The target is an IS1595 family transposase from Eubacteriales, possibly just one domain of it.

Target sequence: MNDILPEELQKMLDFFNAATEAVENELAAEFACPLCGGKAYASKASTNGHVHAYCSKCDANFME

Starting antibody Fv, numbered sequentially along each chain: VH: EVQLVQSGAEVKKPGESLKISCKGSGYTFSNLLIGWVRQMPGKGLEWMGIIYPGSSAIRYSPSFQGQVTISADKSISTAYLQWSSLKASDTAMYYCARYRFTRNHIALSIWGQGTMVTVSS VL: DIQMTQSPSTLSASVGDRVTITCRASQSISNKLAWYQQRPGKAPKLLIYKASTLQSGVPSRFSGSGSGTEFTLTISSLQPDDFATYYCQHTDVDEAIFTFGQGTKVEIK

Co-folded model of the target and the binder:
Amino acid sequence: MNDILPEELQKMLDFFNAATEAVENELAAEFACPLCGGKAYASKASTNGHVHAYCSKCDANFME
Amino acid sequence: EVQLVQSGAEVKKPGESLKISCKGSGYTFSNLLIGWVRQMPGKGLEWMGIIYPGSSAIRYSPSFQGQVTISADKSISTAYLQWSSLKASDTAMYYCARYRFTRNHIALSIWGQGTMVTVSS
Amino acid sequence: DIQMTQSPSTLSASVGDRVTITCRASQSISNKLAWYQQRPGKAPKLLIYKASTLQSGVPSRFSGSGSGTEFTLTISSLQPDDFATYYCQHTDVDEAIFTFGQGTKVEIK
């Protein structure tokens, strides 16, 4: 049985939520990676509001 | 801009093995989540399972657990669906689709073109 | 397992009609539901996620509502391109189970 995916989905969702919160009121921000505690970076495109983020320490990243 | 390209149609006989592929293009996608969906001729959509290629974490639908193998090669953003021994009842269209995250939700936002698999004697 | 049941299975309608399709979950799923459109011979297309949020590029005549166990997809004024089969899908991230409804075919009257 391959049941580890719910845990992976929670981690990915945690990273996405942290990134979107970080740029809620600005187009770019640093935030603490919820997965590893490293410095992460988020940006929000001014044209469509899409969020891009990545962690400088672990492999966490996101592009909306 | 983002596309999922599936391997070509297959005509097989019962008992043969088969592995079909779903390759993502437009690569920034360590967070690419791939779902597989079956549609038997004239029937509805059936969710088969989901894979995160980055870690190879997998979740199967209970109806498909043990019936197929889902796998991925994260280095080329490709997911696979595989049968060790095909049956005539495996004749169907198979779609891969990419999940998109939203706040506390995901949905299948981008779909491949489908791979028709025909299994007949 | 959560089962998703759509009604009606088939619906006949004319251009300009208001069309309503219902999806019922066997257990409460909050708003964790998506709607898809599949035209004949084509791959499915996402219409609505989170029960009521339109996907980018989807015409405003499509709307979704509901929460818990009962959800509806509404097409306010049916267009020729809307003759298709519509599917709901449970999208519970916590369980990572994404069951489809059986589909509702919207046919020309």

The structures and binding effects below may be plausible, but all are computed, not measured.

The first step is VH S55->L + R59->N + T102->N + H105->F. The starting design has no reliable placement on the target, so the old residues have no contacts to report. There is reason to expect that these mutations weaken binding. The variant cannot be placed either, leaving the cause open, and the start remains the current lead.

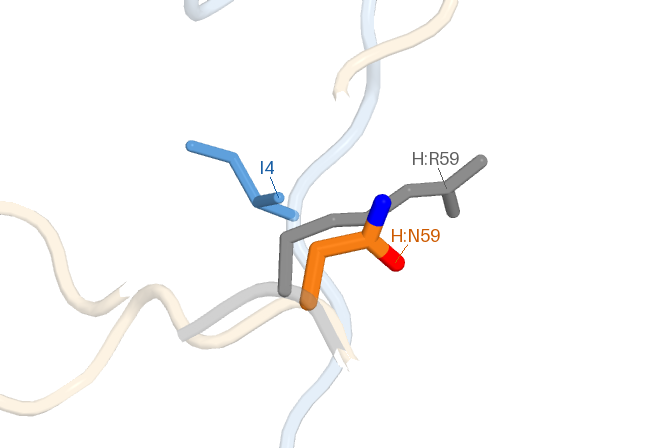
VH R59->N near target I4, with the old binder laid onto the new pose; old side chains are gray, new ones orange and target residues blue. These views use one predicted model apiece and draw its polar contacts as dashes; the text follows the consensus of the predictions, so the two can differ.

Next comes VH F101->Y, again at a position with no established contacts. With it in place, the target is predicted to be engaged about as well as before. The added hydroxyl brings no settled binding mode and is not kept.

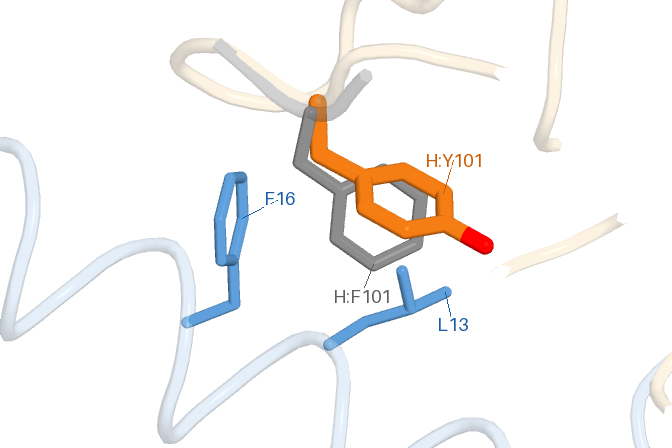
VH F101->Y near target L13 and F16, with the old binder laid onto the new pose.

VH L33->F + T102->V + R103->I changes one residue in CDR-H1 and two in CDR-H3, none with known partners. The trio favors binding in the prediction and becomes the current lead. An interface now emerges: VH F33 rests against target L5, L9 and M12, VH I103 meets target N17 and T20, and VH V102 brushes target L13, F16 and N17. Greasier side chains probably suit this largely hydrophobic helical face, though the credit is shared.

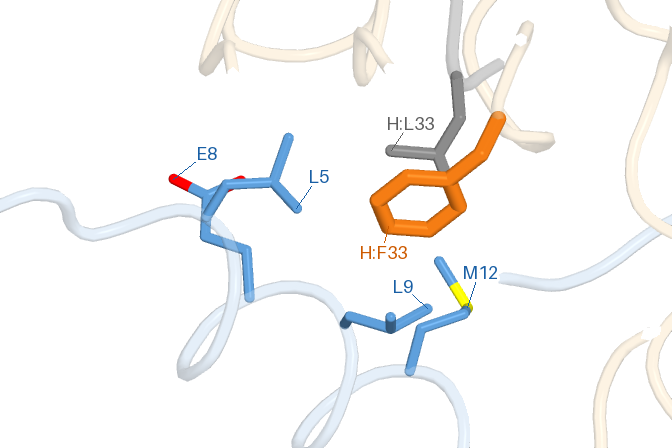
VH L33->F with target L5, E8, L9 and M12.

VH I50->F replaces a CDR-H2 isoleucine that sits against target L5. There is reason to expect much weaker binding, and the lead stays. The variant loses its defined position on the target. Both side chains are hydrophobic, so shape is the likely problem: a ring may not fit where a compact branch does.

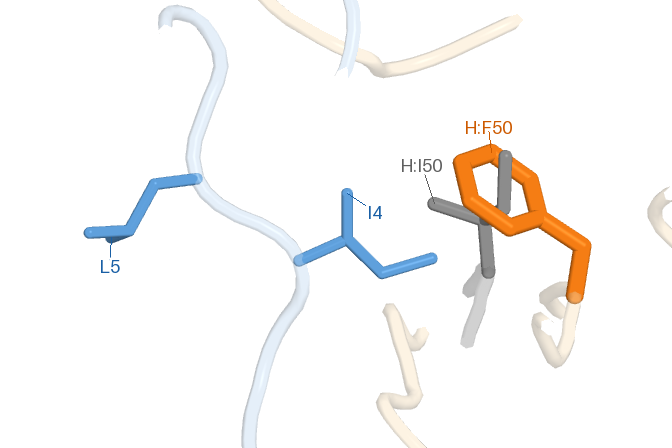
VH I50->F with target I4 and L5.

The next step is VH N31->D + F101->L + V102->H + VL V93->I. VH N31 hydrogen-bonds to target N61, VH F101 nestles among target L9, M12, L13, F16 and F62, and VH V102 makes only light contact. VL V93 lies against target L9 and L13. With these in place, modelled engagement is worse than the lead's. The pose becomes uncertain, perhaps because leucine cannot cover the patch that phenylalanine spans.

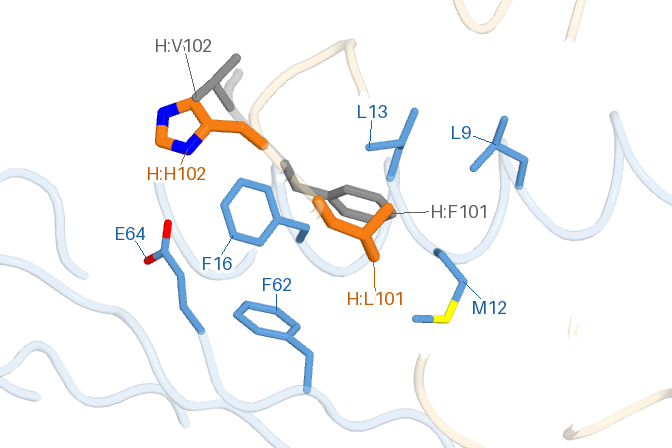
VH F101->L + V102->H with target L9, M12, L13, F16, F62 and E64.

VH F33->W + I58->L + R100->N alters the ring against target L5, L9 and M12, a slight contact with target L5, and a salt bridge to target E64, respectively. The combination is predicted to disfavor binding strongly. No dependable pose remains. Crowding by tryptophan and loss of the charge pair are both plausible causes.

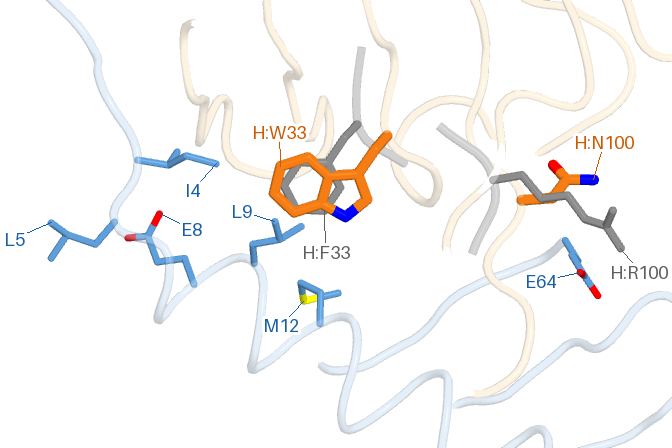
VH F33->W + R100->N with target L5, E8, L9, M12 and E64.

In VH Y52->L + R59->S + I103->M, the tyrosine grazes target L5, E8 and M12, the arginine leans on target L5, and the isoleucine meets target N17 and T20. There is reason to expect weaker binding. The new contacts are unresolved, but serine may be too short to replace arginine's long carbon stem.

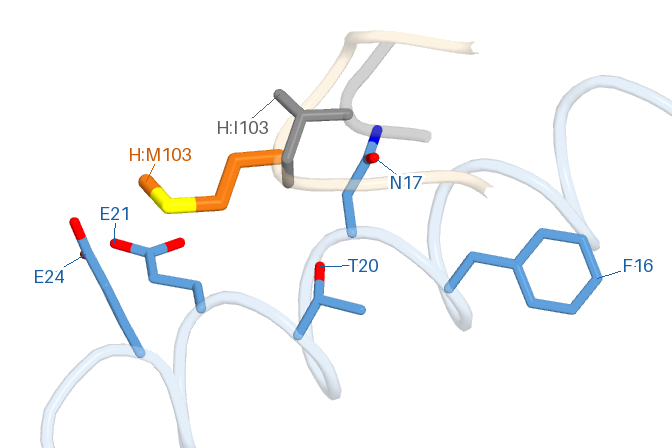
VH I103->M with target F16, N17, T20, E21 and E24.

Then comes VH L32->I + S55->E + R98->H + V102->K. VH L32 rests on target F62 and VH S55 hydrogen-bonds to target E8, while VH R98 has no lasting contact and VH V102 only faint ones. The variant is predicted to engage the target less well than the lead. Its placement is unclear, though a glutamate facing target E8 could turn a hydrogen bond into repulsion.

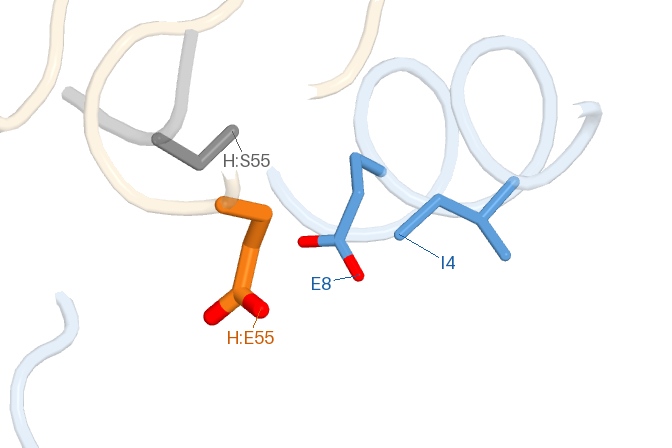
VH S55->E with target I4 and E8.

VH N31->S + Y52->P + S55->V changes the hydrogen-bond partners of target N61 and E8, plus the lightly touching tyrosine. These mutations disfavor binding in the model. The binder no longer settles in one place. Valine cannot donate serine's hydrogen bond, and proline may distort CDR-H2.

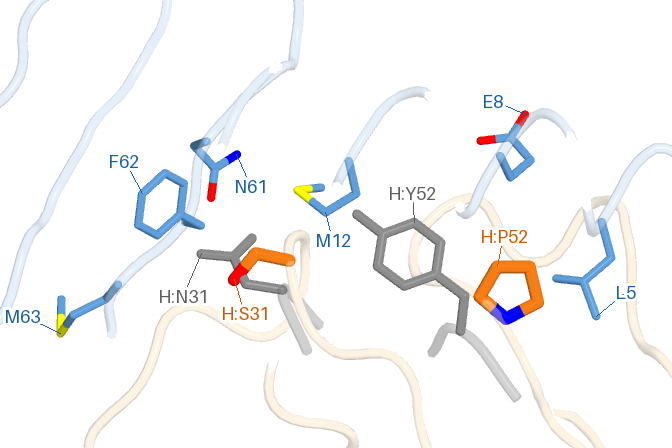
VH N31->S + Y52->P with target L5, E8, M12, N61, F62 and M63.

VL D94->A trims a CDR-L3 aspartate that just reaches target P6 and Q10. There is reason to expect neither stronger nor weaker binding. Alanine keeps the glancing contact with target P6, suggesting that the acid contributes little. The lead is unchanged.

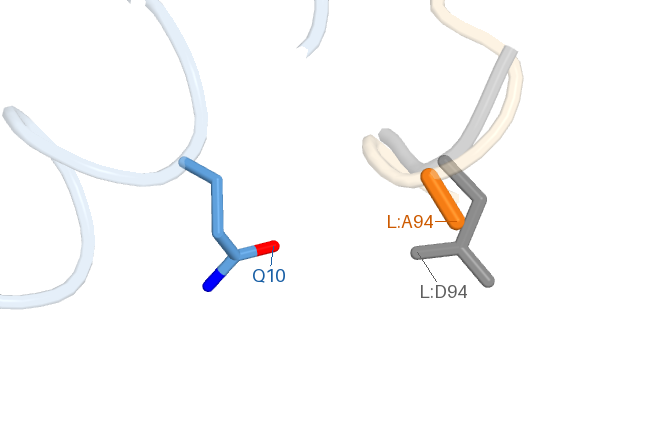
VL D94->A beside target Q10.

VH F33->Y + I50->Y + R59->P + R98->G replaces three residues that touch target L5, along with the arginine that has no steady partner. With these in place, predicted engagement is far worse than the lead's. The pose is lost. A ring at VH 50 has already fared badly alone, making it a suspect here.

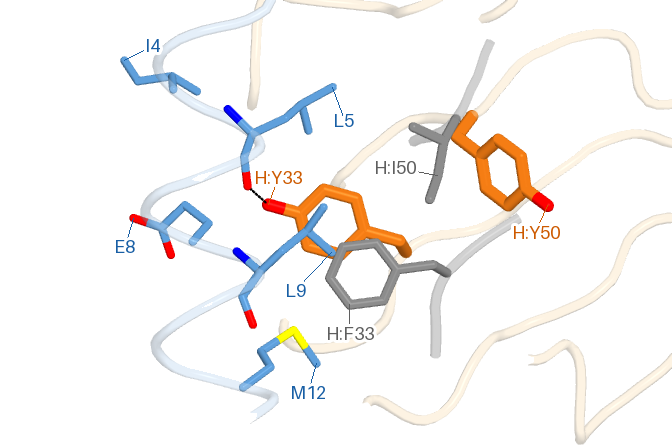
VH F33->Y + I50->Y with target I4, L5, E8, L9 and M12.

All three residues changed in VH I50->E + A57->G + R59->K lie against target L5. The set heavily disfavors binding in the prediction. No clear interface survives, plausibly because it puts an acid beside a leucine and strips away nonpolar contact.

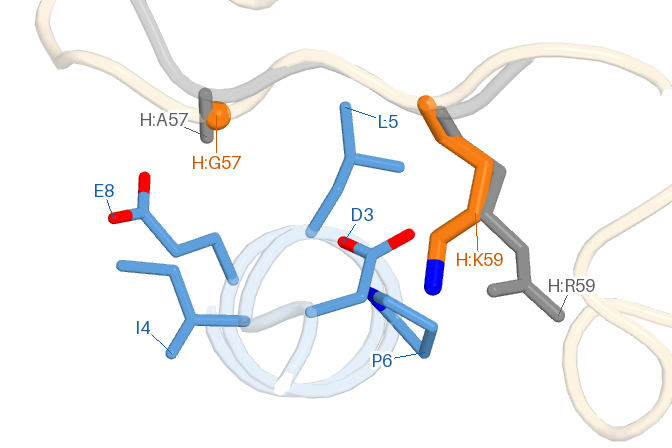
VH R59->K + A57->G near target D3, I4, L5, P6 and E8, with the variant laid onto the earlier design's pose.

VH Y52->I + A57->D + I106->N swaps the grazing tyrosine, the alanine against target L5 and an isoleucine against target L9. There is reason to expect much weaker binding. The variant cannot be placed with confidence. Aspartate and asparagine are probably costly to bury against leucines, and the aspartate may also repel target E8.

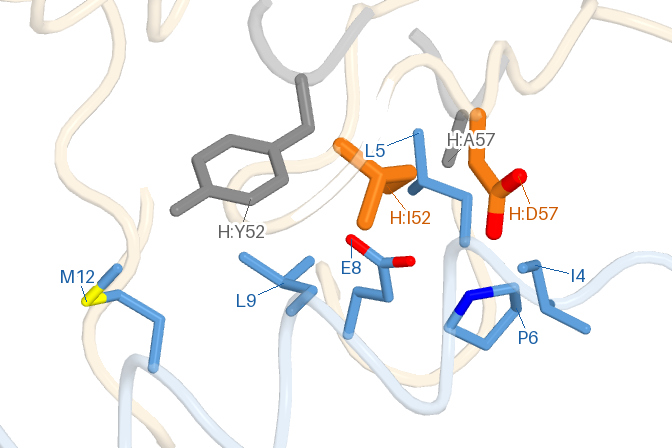
VH A57->D + Y52->I near target I4, L5, E8, L9 and M12, with the variant laid onto the earlier design's pose.

VH F33->W + A57->S + VL D94->A revisits two VH contacts with target L5 and the light VL contact with target P6 and Q10. Modelled engagement is worse than the lead's, and the pose is unsettled. The VL mutation was neutral alone, so suspicion falls on the VH pair, especially the bulky tryptophan.

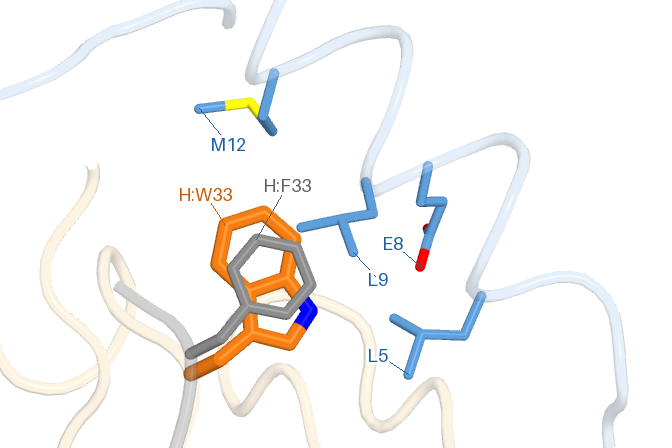
VH F33->W with target L5, E8, L9 and M12.

Next is VH N31->W + F33->V + I50->W + VL E95->W. The old VH residues bond to target N61 and cover the area around target L5, while VL E95 skims target P6. The combination is predicted to disfavor binding sharply. No trustworthy pose results. The likely reasons include a lost hydrogen bond, a gap at VH 33 and too much bulk at VH 50.

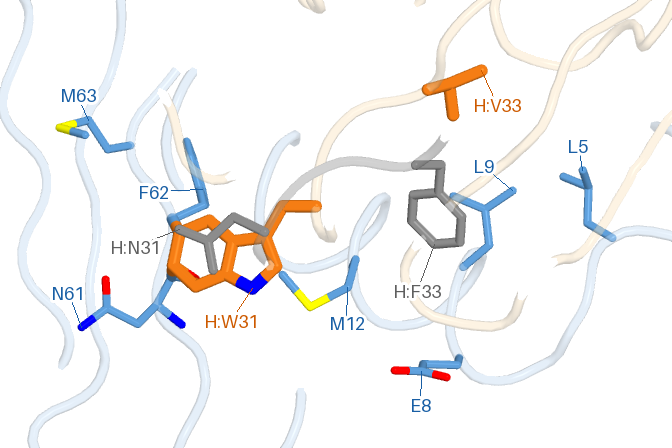
VH N31->W + F33->V with target L5, L9, M12, N61, F62 and M63.

VH H105->F, part of the first step, now appears alone. The histidine only brushes target L13. There is reason to expect much stronger binding, and this becomes the current lead. Phenylalanine touches target L13 just as lightly. Elsewhere, VH N31 gains a hydrogen bond to the backbone of target M63 and VH A57 reaches target I4, while VL F98 loses contact with target L9. The ring's own contacts do not explain the gain; it may help shape CDR-H3.

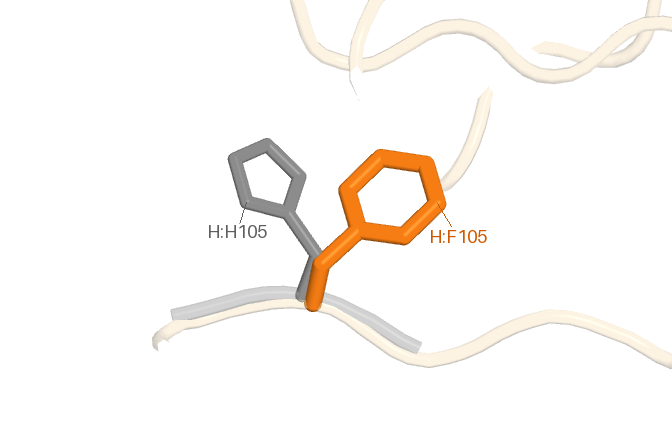
VH H105->F, with no target residue close enough to be drawn.

The following step is VH A57->S + I106->V + VL T53->N + D94->A. VH A57 sits against target I4 and L5, and VH I106 against target L9. VL T53 has no steady contact, and VL D94 grazes target P6 and Q10. With these in place, the target is predicted to be engaged better than by the lead, and all four are carried forward. VH S57 keeps alanine's contacts and adds a hydrogen bond to target E8, a plausible source of the gain, though it is not isolated. VH V106 touches target L9 more lightly, VL A94 skims target P6, and VL N53 stays clear. VL V93 gains target Q10, while VH Y52 loses target M12. Since the serine and alanine also accompanied VH F33->W, tryptophan looks more likely to explain that earlier setback.

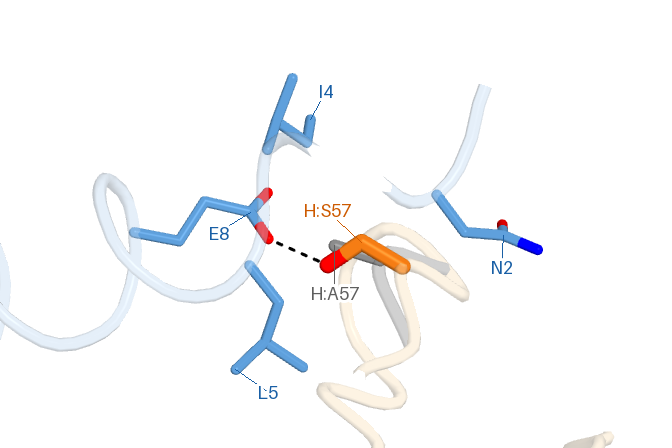
VH A57->S with target N2, I4, L5 and E8.

VH L32->N + F33->W + I50->Y + S55->N changes the leucine on target F62, the ring against target L5, E8, L9 and M12, the isoleucine on target L5 and the serine bonded to target E8. These mutations strongly disfavor binding in the model, and the lead stands. The pose dissolves, consistent with earlier signs of limited room around target L5.

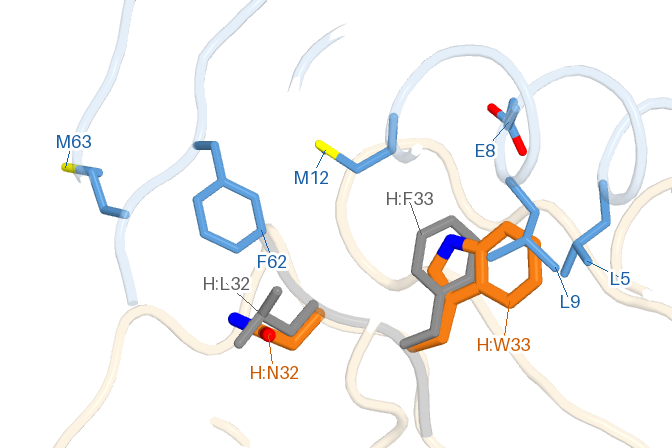
VH F33->W + L32->N near target L5, E8, L9, M12, F62 and M63, with the variant laid onto the earlier design's pose.

The best design carries VH L33->F + A57->S + T102->V + R103->I + H105->F + I106->V + VL T53->N + D94->A. It has a confidently modelled interface and is predicted to bind far better than the start.

Final sequence: VH: EVQLVQSGAEVKKPGESLKISCKGSGYTFSNLFIGWVRQMPGKGLEWMGIIYPGSSSIRYSPSFQGQVTISADKSISTAYLQWSSLKASDTAMYYCARYRFVINFVALSIWGQGTMVTVSS VL: DIQMTQSPSTLSASVGDRVTITCRASQSISNKLAWYQQRPGKAPKLLIYKASNLQSGVPSRFSGSGSGTEFTLTISSLQPDDFATYYCQHTDVAEAIFTFGQGTKVEIK

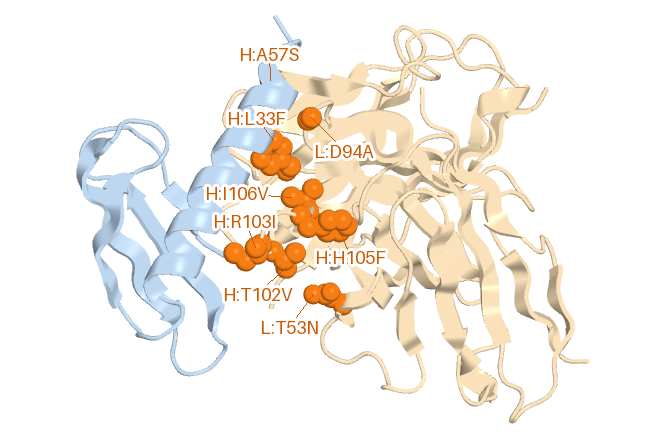
The whole final complex, with the target pale blue, the binder pale orange and side chains that differ from the start as orange spheres.

For this target, the predictions favor a well-fitted hydrophobic center. VH F33 covers target L5, L9 and M12, and VH F101 spans target L9, M12, L13, F16 and F62. Around them, compact nonpolar side chains suit VH L32 on target F62, VH I50 on target L5, VH I103 on target N17 and T20, VL V93 on target L9, Q10 and L13, and VL A96 on target P6. VH R59 and Y52 add contact with target L5 and E8, respectively. Phenylalanine is favored at VH 105, although it scarcely meets the target.

At the rim, the predictions favor small, neutral hydrogen-bonding groups: serines at VH 55 and 57 for target E8, asparagine at VH 31 for target N61 and the backbone of target M63, and asparagine at VH 104 for target N17.

The clearest thing to avoid is an aromatic ring at VH 50. Tryptophan at VH 33, acids at VH 50, 55 or 57, and polar replacements for VH L32 or V106 also look unfavorable, though those warnings rest on mutations made in combination.